# Side-chain preferences at a minibinder interface with a virulence factor domain

A tryptophan projects from a strand of the target, a virulence factor domain-containing protein from Alphaproteobacteria, at a site that also takes in helices and a loop. A 79-residue minibinder was varied against this surface, each variant being built on the best design so far, the incumbent. All structures and binding effects described here were computed, not measured.

Target sequence: MAKLSVLYWRDIPTLVEGRDKDGVKKVELSKRFSELVDMIAMQKGLVGTDQYLQNWKRKRLPDSDFSASQSVHDLVQEFEERYEKIRNDALTSLE

Starting binder: NDDERRELRRILRQRLRAQKRFLRAAREVREARRQQAAGGDSESLIRAERAYLKAAREMRRFFLVDDEELREFERRYSQ

Predicted starting complex, target first:
């Protein structure tokens, strides 16, 4: 049984974490996700502000019957496959 | 046990260093903004903003994840 969480900036995932009886597994998504966060934060003038920090949120996901390592790997792959949708959604909200 | 305590101390030291770097970077962005408002160049502000974002990634990695480990640890001992 693995407990899973994802670190988001607004709706953009950046880090996936899993915890089980054997320990903690943390995987950062590819750089394109953090680059997307940086671009939006700079365009909206949020860098260096409390508002930038307030957008960081940790979301707990349903527990997995697989190991933390396997579950994190699978979730990372799902996010990487959905990058273009995540990017388009984030850019549409810029207005 | 002793191995767990050593690892916790190591994580806390890394978190403290990341926190200090982040706070410094935040001050430098505010200073660069004041200088740009007074006629300074925008390239200095952009560099400061990118340094802030890098420090924020380091801080966030240690702060949010390490806090969850600490909360889980505390929960077990409060039984």
């Amino acid at each position: 049984m693995a407990k899973l969480s994802v670190l988001y900036w607004r709706d953009i995932p950046t880090l996936v974490e899993g915890r089980d009886k054997d320990g903690v597994k943390k995987v950062e998504l590819s750089k394109r996700f953090s680059e997307l966060v940086d671009m939006i934060a700079m365009q909206k003038g949020l860098v260096g502000t409390d508002q930038y920090l307030q957008n960081w949120k940790r979301k707990r996901l349903p527990d997995s019957d697989f190991s933390a390592s396997q579950s994190v790997h699978d979730l990372v792959q799902e996010f990487e496959e959905r990058y273009e949708k995540i990017r388009n959604d984030a850019l549409t909200s810029l207005e | 046990n002793d191995d767990e305590r050593r690892e916790l101390r190591r994580i806390l030291r890394q978190r403290l260093r990341a926190q200090k770097r982040f706070l410094r970077a935040a001050r430098e962005v505010r200073e660069a903004r004041r200088q740009q408002a007074a006629g300074g160049d925008s390239e200095s502000l952009i560099r400061a903003e990118r340094a802030y974002l890098k420090a924020a990634r380091e801080m966030r990695r240690f702060f949010l994840v390490d806090d969850e480990e600490l909360r889980e640890f505390e929960r077990r001992y409060s039984q």

Binder helix 2 supplied most of the starting interface. Its Y52 and L53 lay against target V47 and Y52, its R57 and R61 formed salt bridges with target D38 and E28, and its R60 met the target tryptophan, W56.

## Helix 2 and the target tryptophan

With E49D+L53D+L64N in place, predicted binding fell. Binder E49 had rested on target V47, and binder L53 on target D38, M42, V47 and Y52, while binder L64 had no stable partner. The variant could not be placed reliably. A carboxylate in that largely nonpolar patch was a plausible cause, although no mutation was isolated.

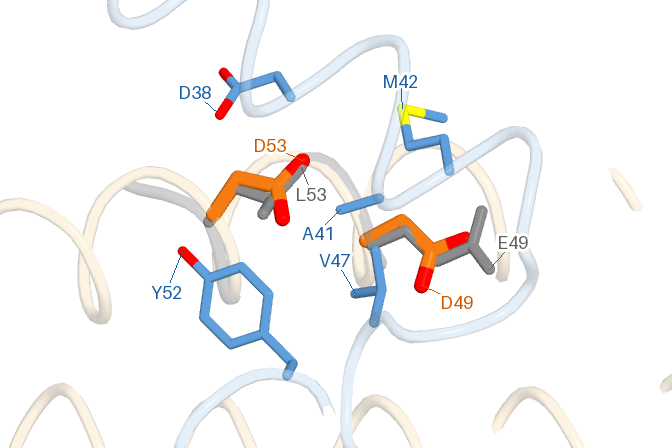
L53D and E49D laid onto the earlier pose near target D38, M42, V47 and Y52, with old side chains gray, new ones orange and target residues blue. In every panel, a dashed line is a polar contact in that particular model; some don't hold up in repeat predictions, and the text doesn't count them.

As a result of R60M, considerable predicted affinity was gained, and the variant became the incumbent. The arginine had touched target L7 and W56. Methionine kept only W56, while binder R57 gained packing against target S34 and W56. A flexible, uncharged side chain probably suited the indole's surroundings better.

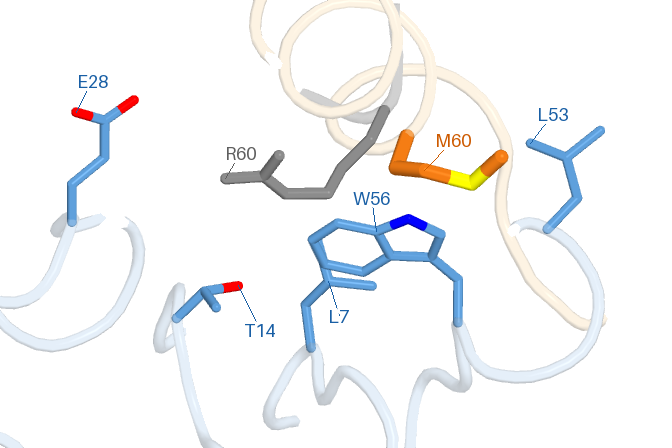
R60M beside target L7, L53 and W56.

For the Q36A+M60A+R61S variant, the modelled interface bound about as well as the incumbent's. Binder A60 touched target L7 and W56, S61 traded contacts with target K26 and E28 for a backbone hydrogen bond to R58, and binder position 36 stayed unengaged. The pose shifted, bringing binder F63 onto target W56 and R58, so gains may have offset losses.

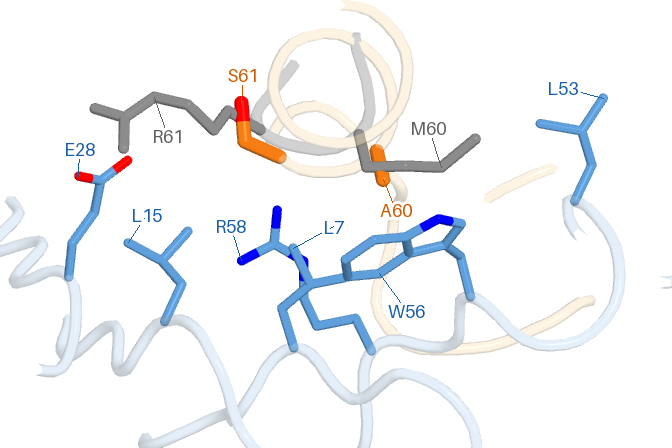
R61S and M60A near target L7, E28, W56 and R58.

Set against the incumbent, F63Y matched it in predicted binding. Neither ring made lasting contact from this helix 2 position, leaving the added hydroxyl without a target partner.

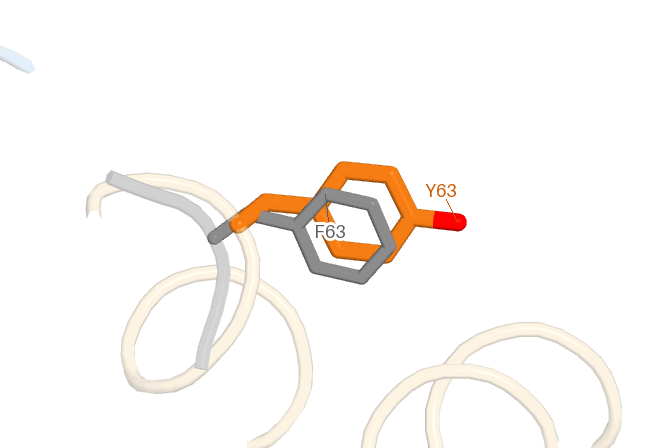
F63Y, with no target residue near enough to draw.

Relative to the incumbent, L64R seemed to leave modelled complex formation unaffected. Leucine and arginine both merely grazed target R58, perhaps too lightly for the added charge to matter.

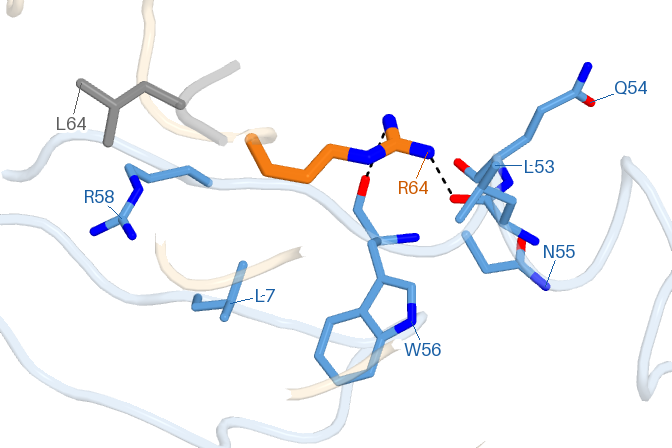
L64R near target W56 and R58.

## The nonpolar surface and its margins

With Y52L+L53A+E72R in place, predicted binding fell sharply. Binder L52 kept target V47 but lost G48 and Y52. Binder A53 lost target M42 and V47, retaining D38 and making a backbone hydrogen bond to Y52. Binder R72 approached the like-charged target R19. Both thinner packing and repulsion may have contributed.

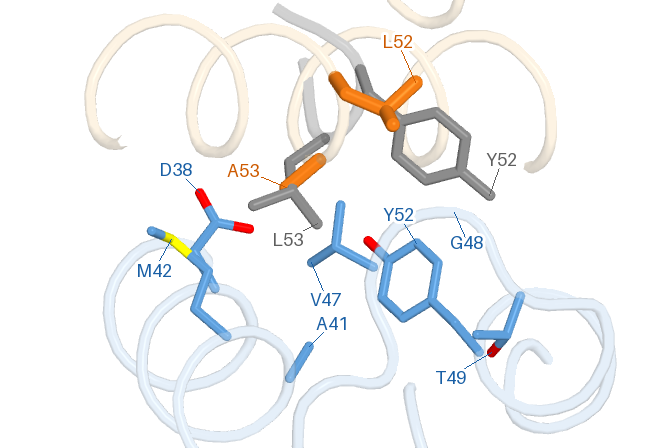
L53A and Y52L near target D38, M42, V47 and Y52.

As a result of M60A alone, computed affinity was lost. Alanine still touched target W56 but presumably covered less of the ring. This suggested that the accompanying mutations had compensated for it in Q36A+M60A+R61S.

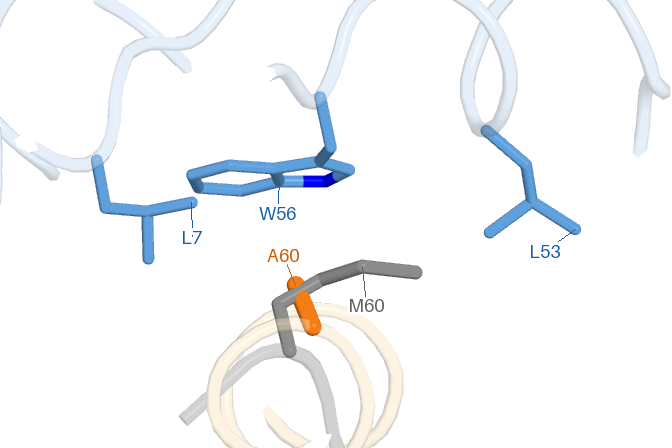
M60A beside target L7, L53 and W56.

For the A56L+E72D+R76Q variant, the interface was predicted to bind far worse. Binder A56 had touched only target Y52, whereas leucine also reached target L53 and W56. Binder M60 gained target L7, but binder R57 lost target W56. With binder positions 72 and 76 unengaged, crowding by the leucine was the likeliest explanation, though it was not tested alone.

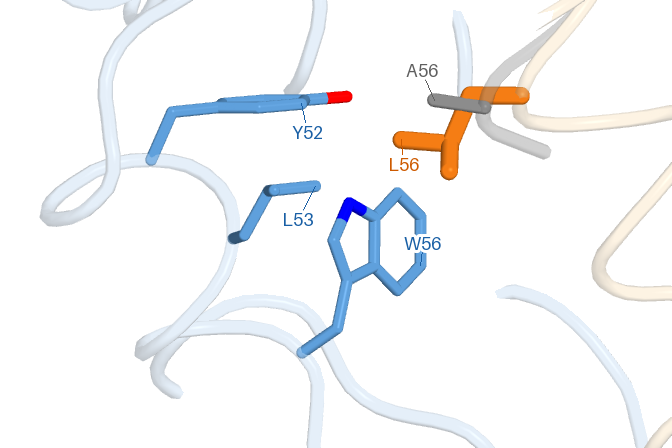
A56L against target Y52, L53 and W56.

M60Y underperformed the incumbent in computed binding. Tyrosine kept target W56 and added L7 and L53, so lost contacts did not explain the result. Its rigid, polar-tipped ring may have fitted less comfortably than methionine.

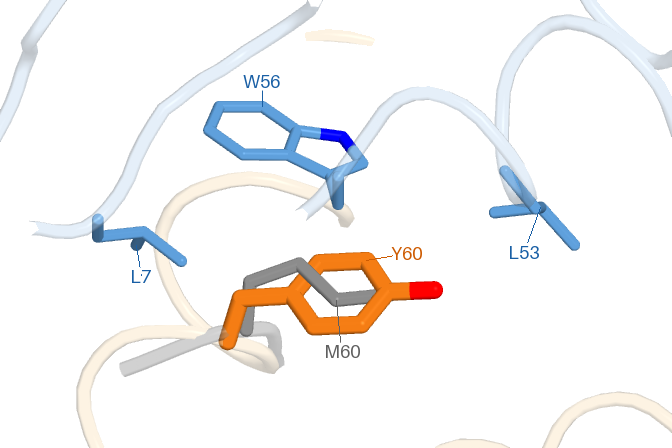
M60Y beside target L7, L53 and W56.

Compared with the incumbent, L70Y appeared to make no difference to predicted complex formation. This helix 2 position held no persistent target contact with either side chain.

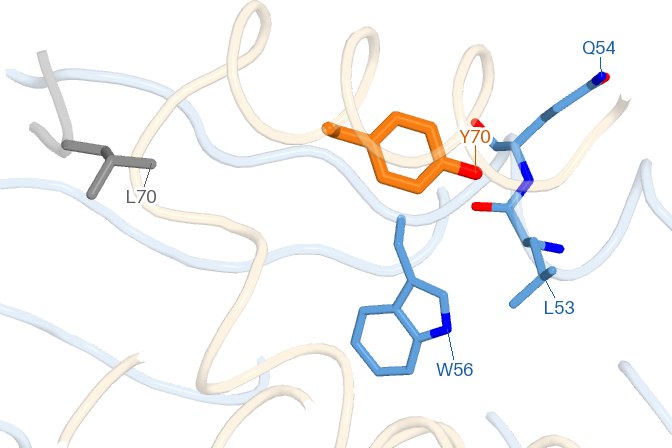
L70Y, with the old binder laid onto the new pose, near target L53, Q54 and W56.

With L53K in place, modelled binding dropped steeply. The binder leucine had nestled among target D38, M42, V47 and Y52, and no dependable pose emerged for lysine. Even with target D38 nearby, the patch apparently favored a nonpolar occupant, consistent with the earlier aspartate-containing variant.

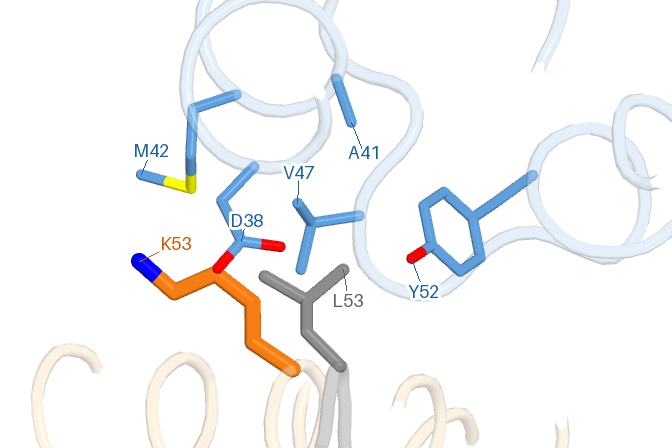
L53K near target D38, M42, V47 and Y52.

As a result of R50Y, predicted affinity was gained, and the mutation joined R60M in the incumbent. Arginine had only brushed target M42, whereas tyrosine lay against both M42 and D38. Binder V29 also gained target V47, and binder E49 gained target M42. The broad ring probably extended the packing along the target helix.

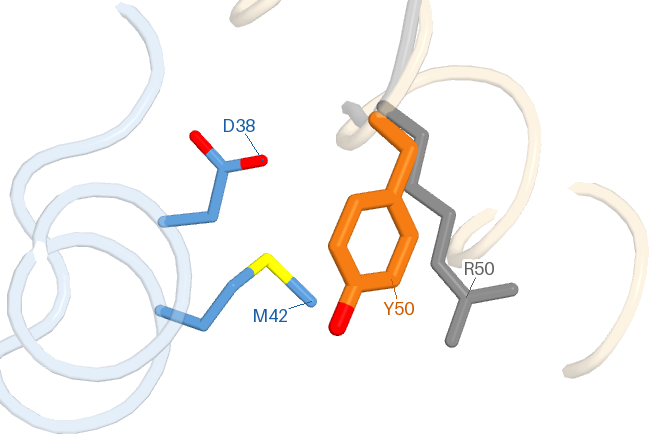
R50Y against target D38 and M42.

## The charged face of the strands

For the E68Q variant, the computed interface bound no differently. The binder glutamate had skimmed target R19 and R58, and glutamine skimmed these and E17. Such glancing contacts apparently made the charge dispensable in this design.

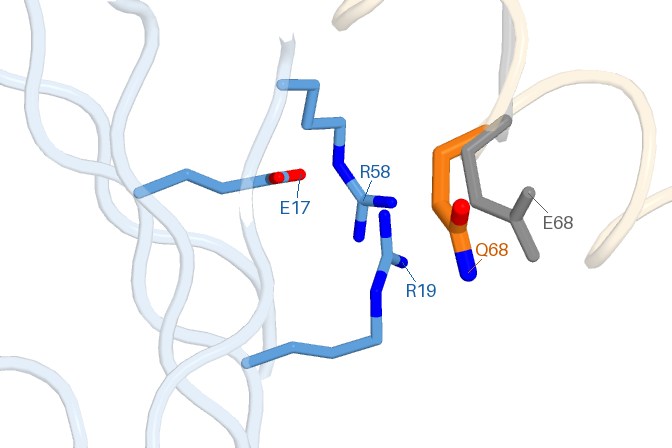
E68Q near target E17, R19 and R58.

R61Q stood level with the incumbent in predicted binding. Glutamine replaced the salt bridge to target E28 with a hydrogen bond, kept target L15 and added L7. It also removed a positive charge near target K26, while binder D66 approached the like-charged target E17. These changes may have cancelled out.

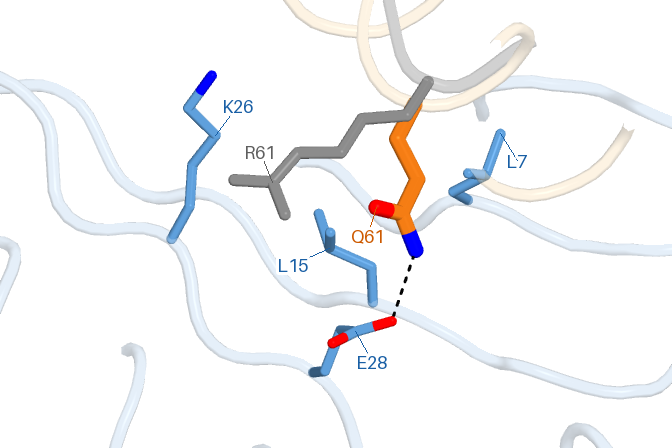
R61Q among target L7, L15, K26 and E28.

## The target loop and the interface rim

Relative to the incumbent, Y52H seemed to strongly disfavor modelled complex formation. Histidine kept the target loop residues V47 and G48 but lost target Y52. The pose shifted, separating binder R61 from target L15 and binder L64 from target W56 and K57. A larger, less polar ring here may have helped seat the whole helix.

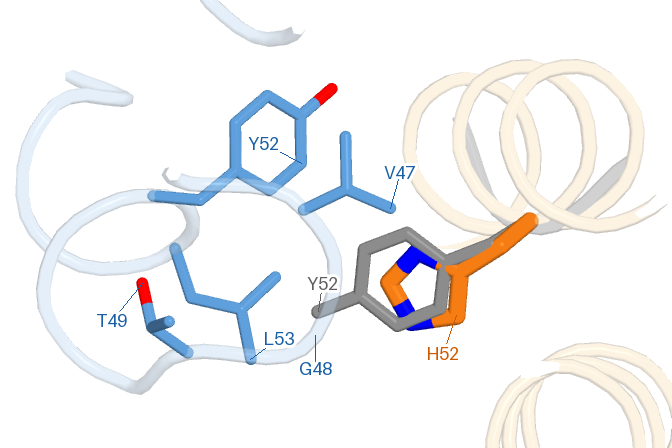
Y52H near target V47, G48 and Y52.

With Q36Y+Y52W+F62V in place, predicted binding rose, and all three mutations entered the incumbent. Binder W52 retained the tyrosine's contacts with target V47, G48 and Y52, while binder positions 36 and 62 remained without stable partners. Binder R61 gained target L7, and binder V29 lost target V47. The wider indole was a plausible contributor, but its share could not be separated.

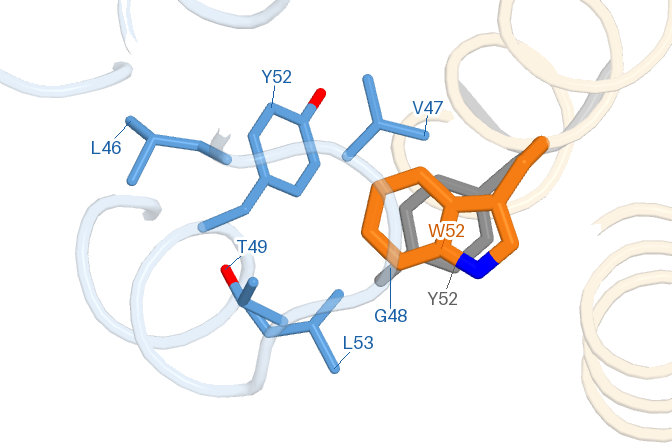
Y52W against target V47, G48 and Y52.

As a result of E43A, computed affinity was neither gained nor lost. Neither glutamate nor alanine engaged the target from this position early in helix 2.

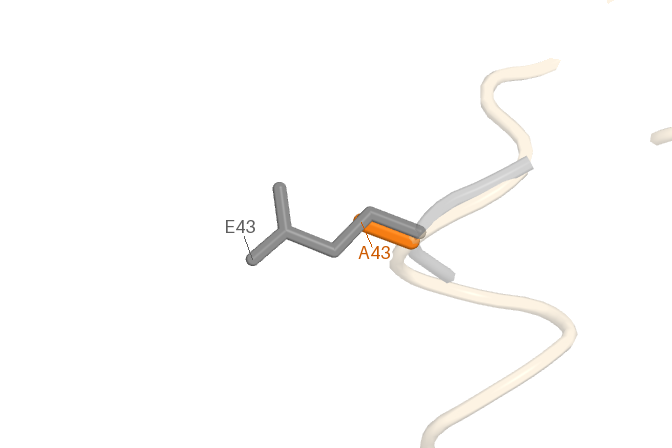
E43A, with no target residue near enough to draw.

For the E49Q variant, the interface was predicted to bind much as before. Glutamine lay against target M42 and V47 just as glutamate had, suggesting that this contact did not depend on charge.

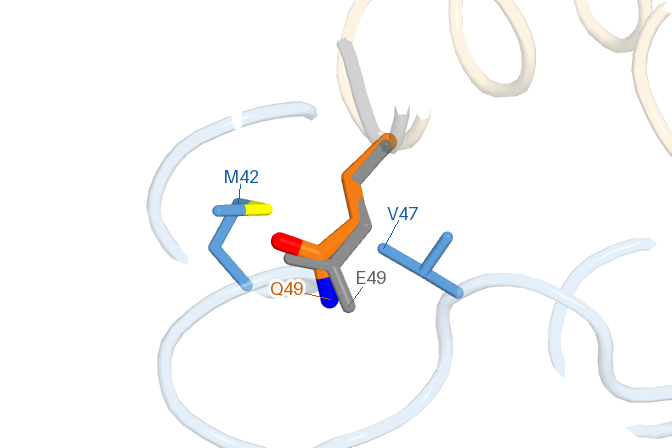
E49Q beside target M42 and V47.

Set against the incumbent, D66K matched it in modelled binding. A salt bridge with target K26 became a like-charge pairing, binder E69 neared target E17, and binder V65 lost target L7. These seemingly unfavorable changes did not account for the level outcome.

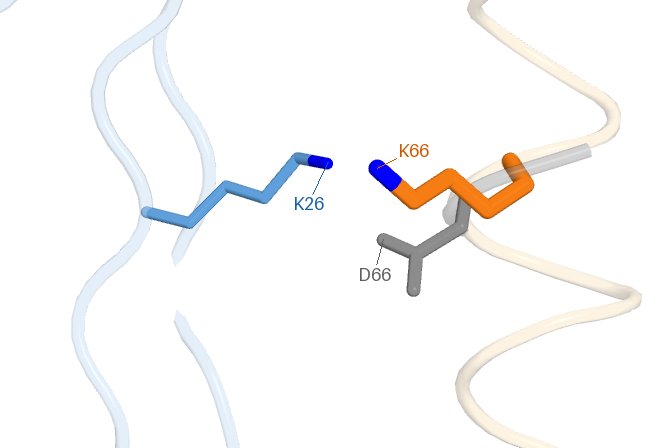
D66K near target K26.

## The interface as a whole

The best design carried Q36Y+R50Y+Y52W+R60M+F62V. Its interface was modelled with confidence, and it was predicted to bind far better than the starting binder.

Final binder: NDDERRELRRILRQRLRAQKRFLRAAREVREARRQYAAGGDSESLIRAEYAWLKAAREMMRVFLVDDEELREFERRYSQ

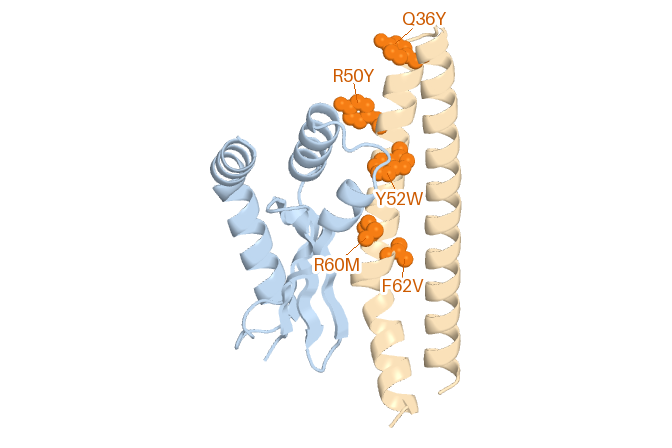
The final complex, with the target pale blue, the binder pale orange and side chains that differ from the start as orange spheres.

The predictions favored a largely nonpolar face on binder helix 2. This meant tyrosine at position 50 against target D38 and M42, tyrosine or tryptophan at 52 spanning the target loop and Y52, leucine at 53 against target M42 and V47, and methionine at 60 on target W56. Binder position 56 was probably best kept small. The salt bridge from binder R57 to target D38 was present in both the starting and final designs but went untested, as did the helix 1 contacts of binder F22 and R33.

Individual charges at binder positions 49, 61, 66 and 68 could be altered with little predicted effect. The models instead disfavored histidine at 52, lysine at 53, and arginine, alanine or tyrosine in place of methionine at 60, along with combinations that put aspartate at 53, shrank 52 and 53 together, or enlarged 56.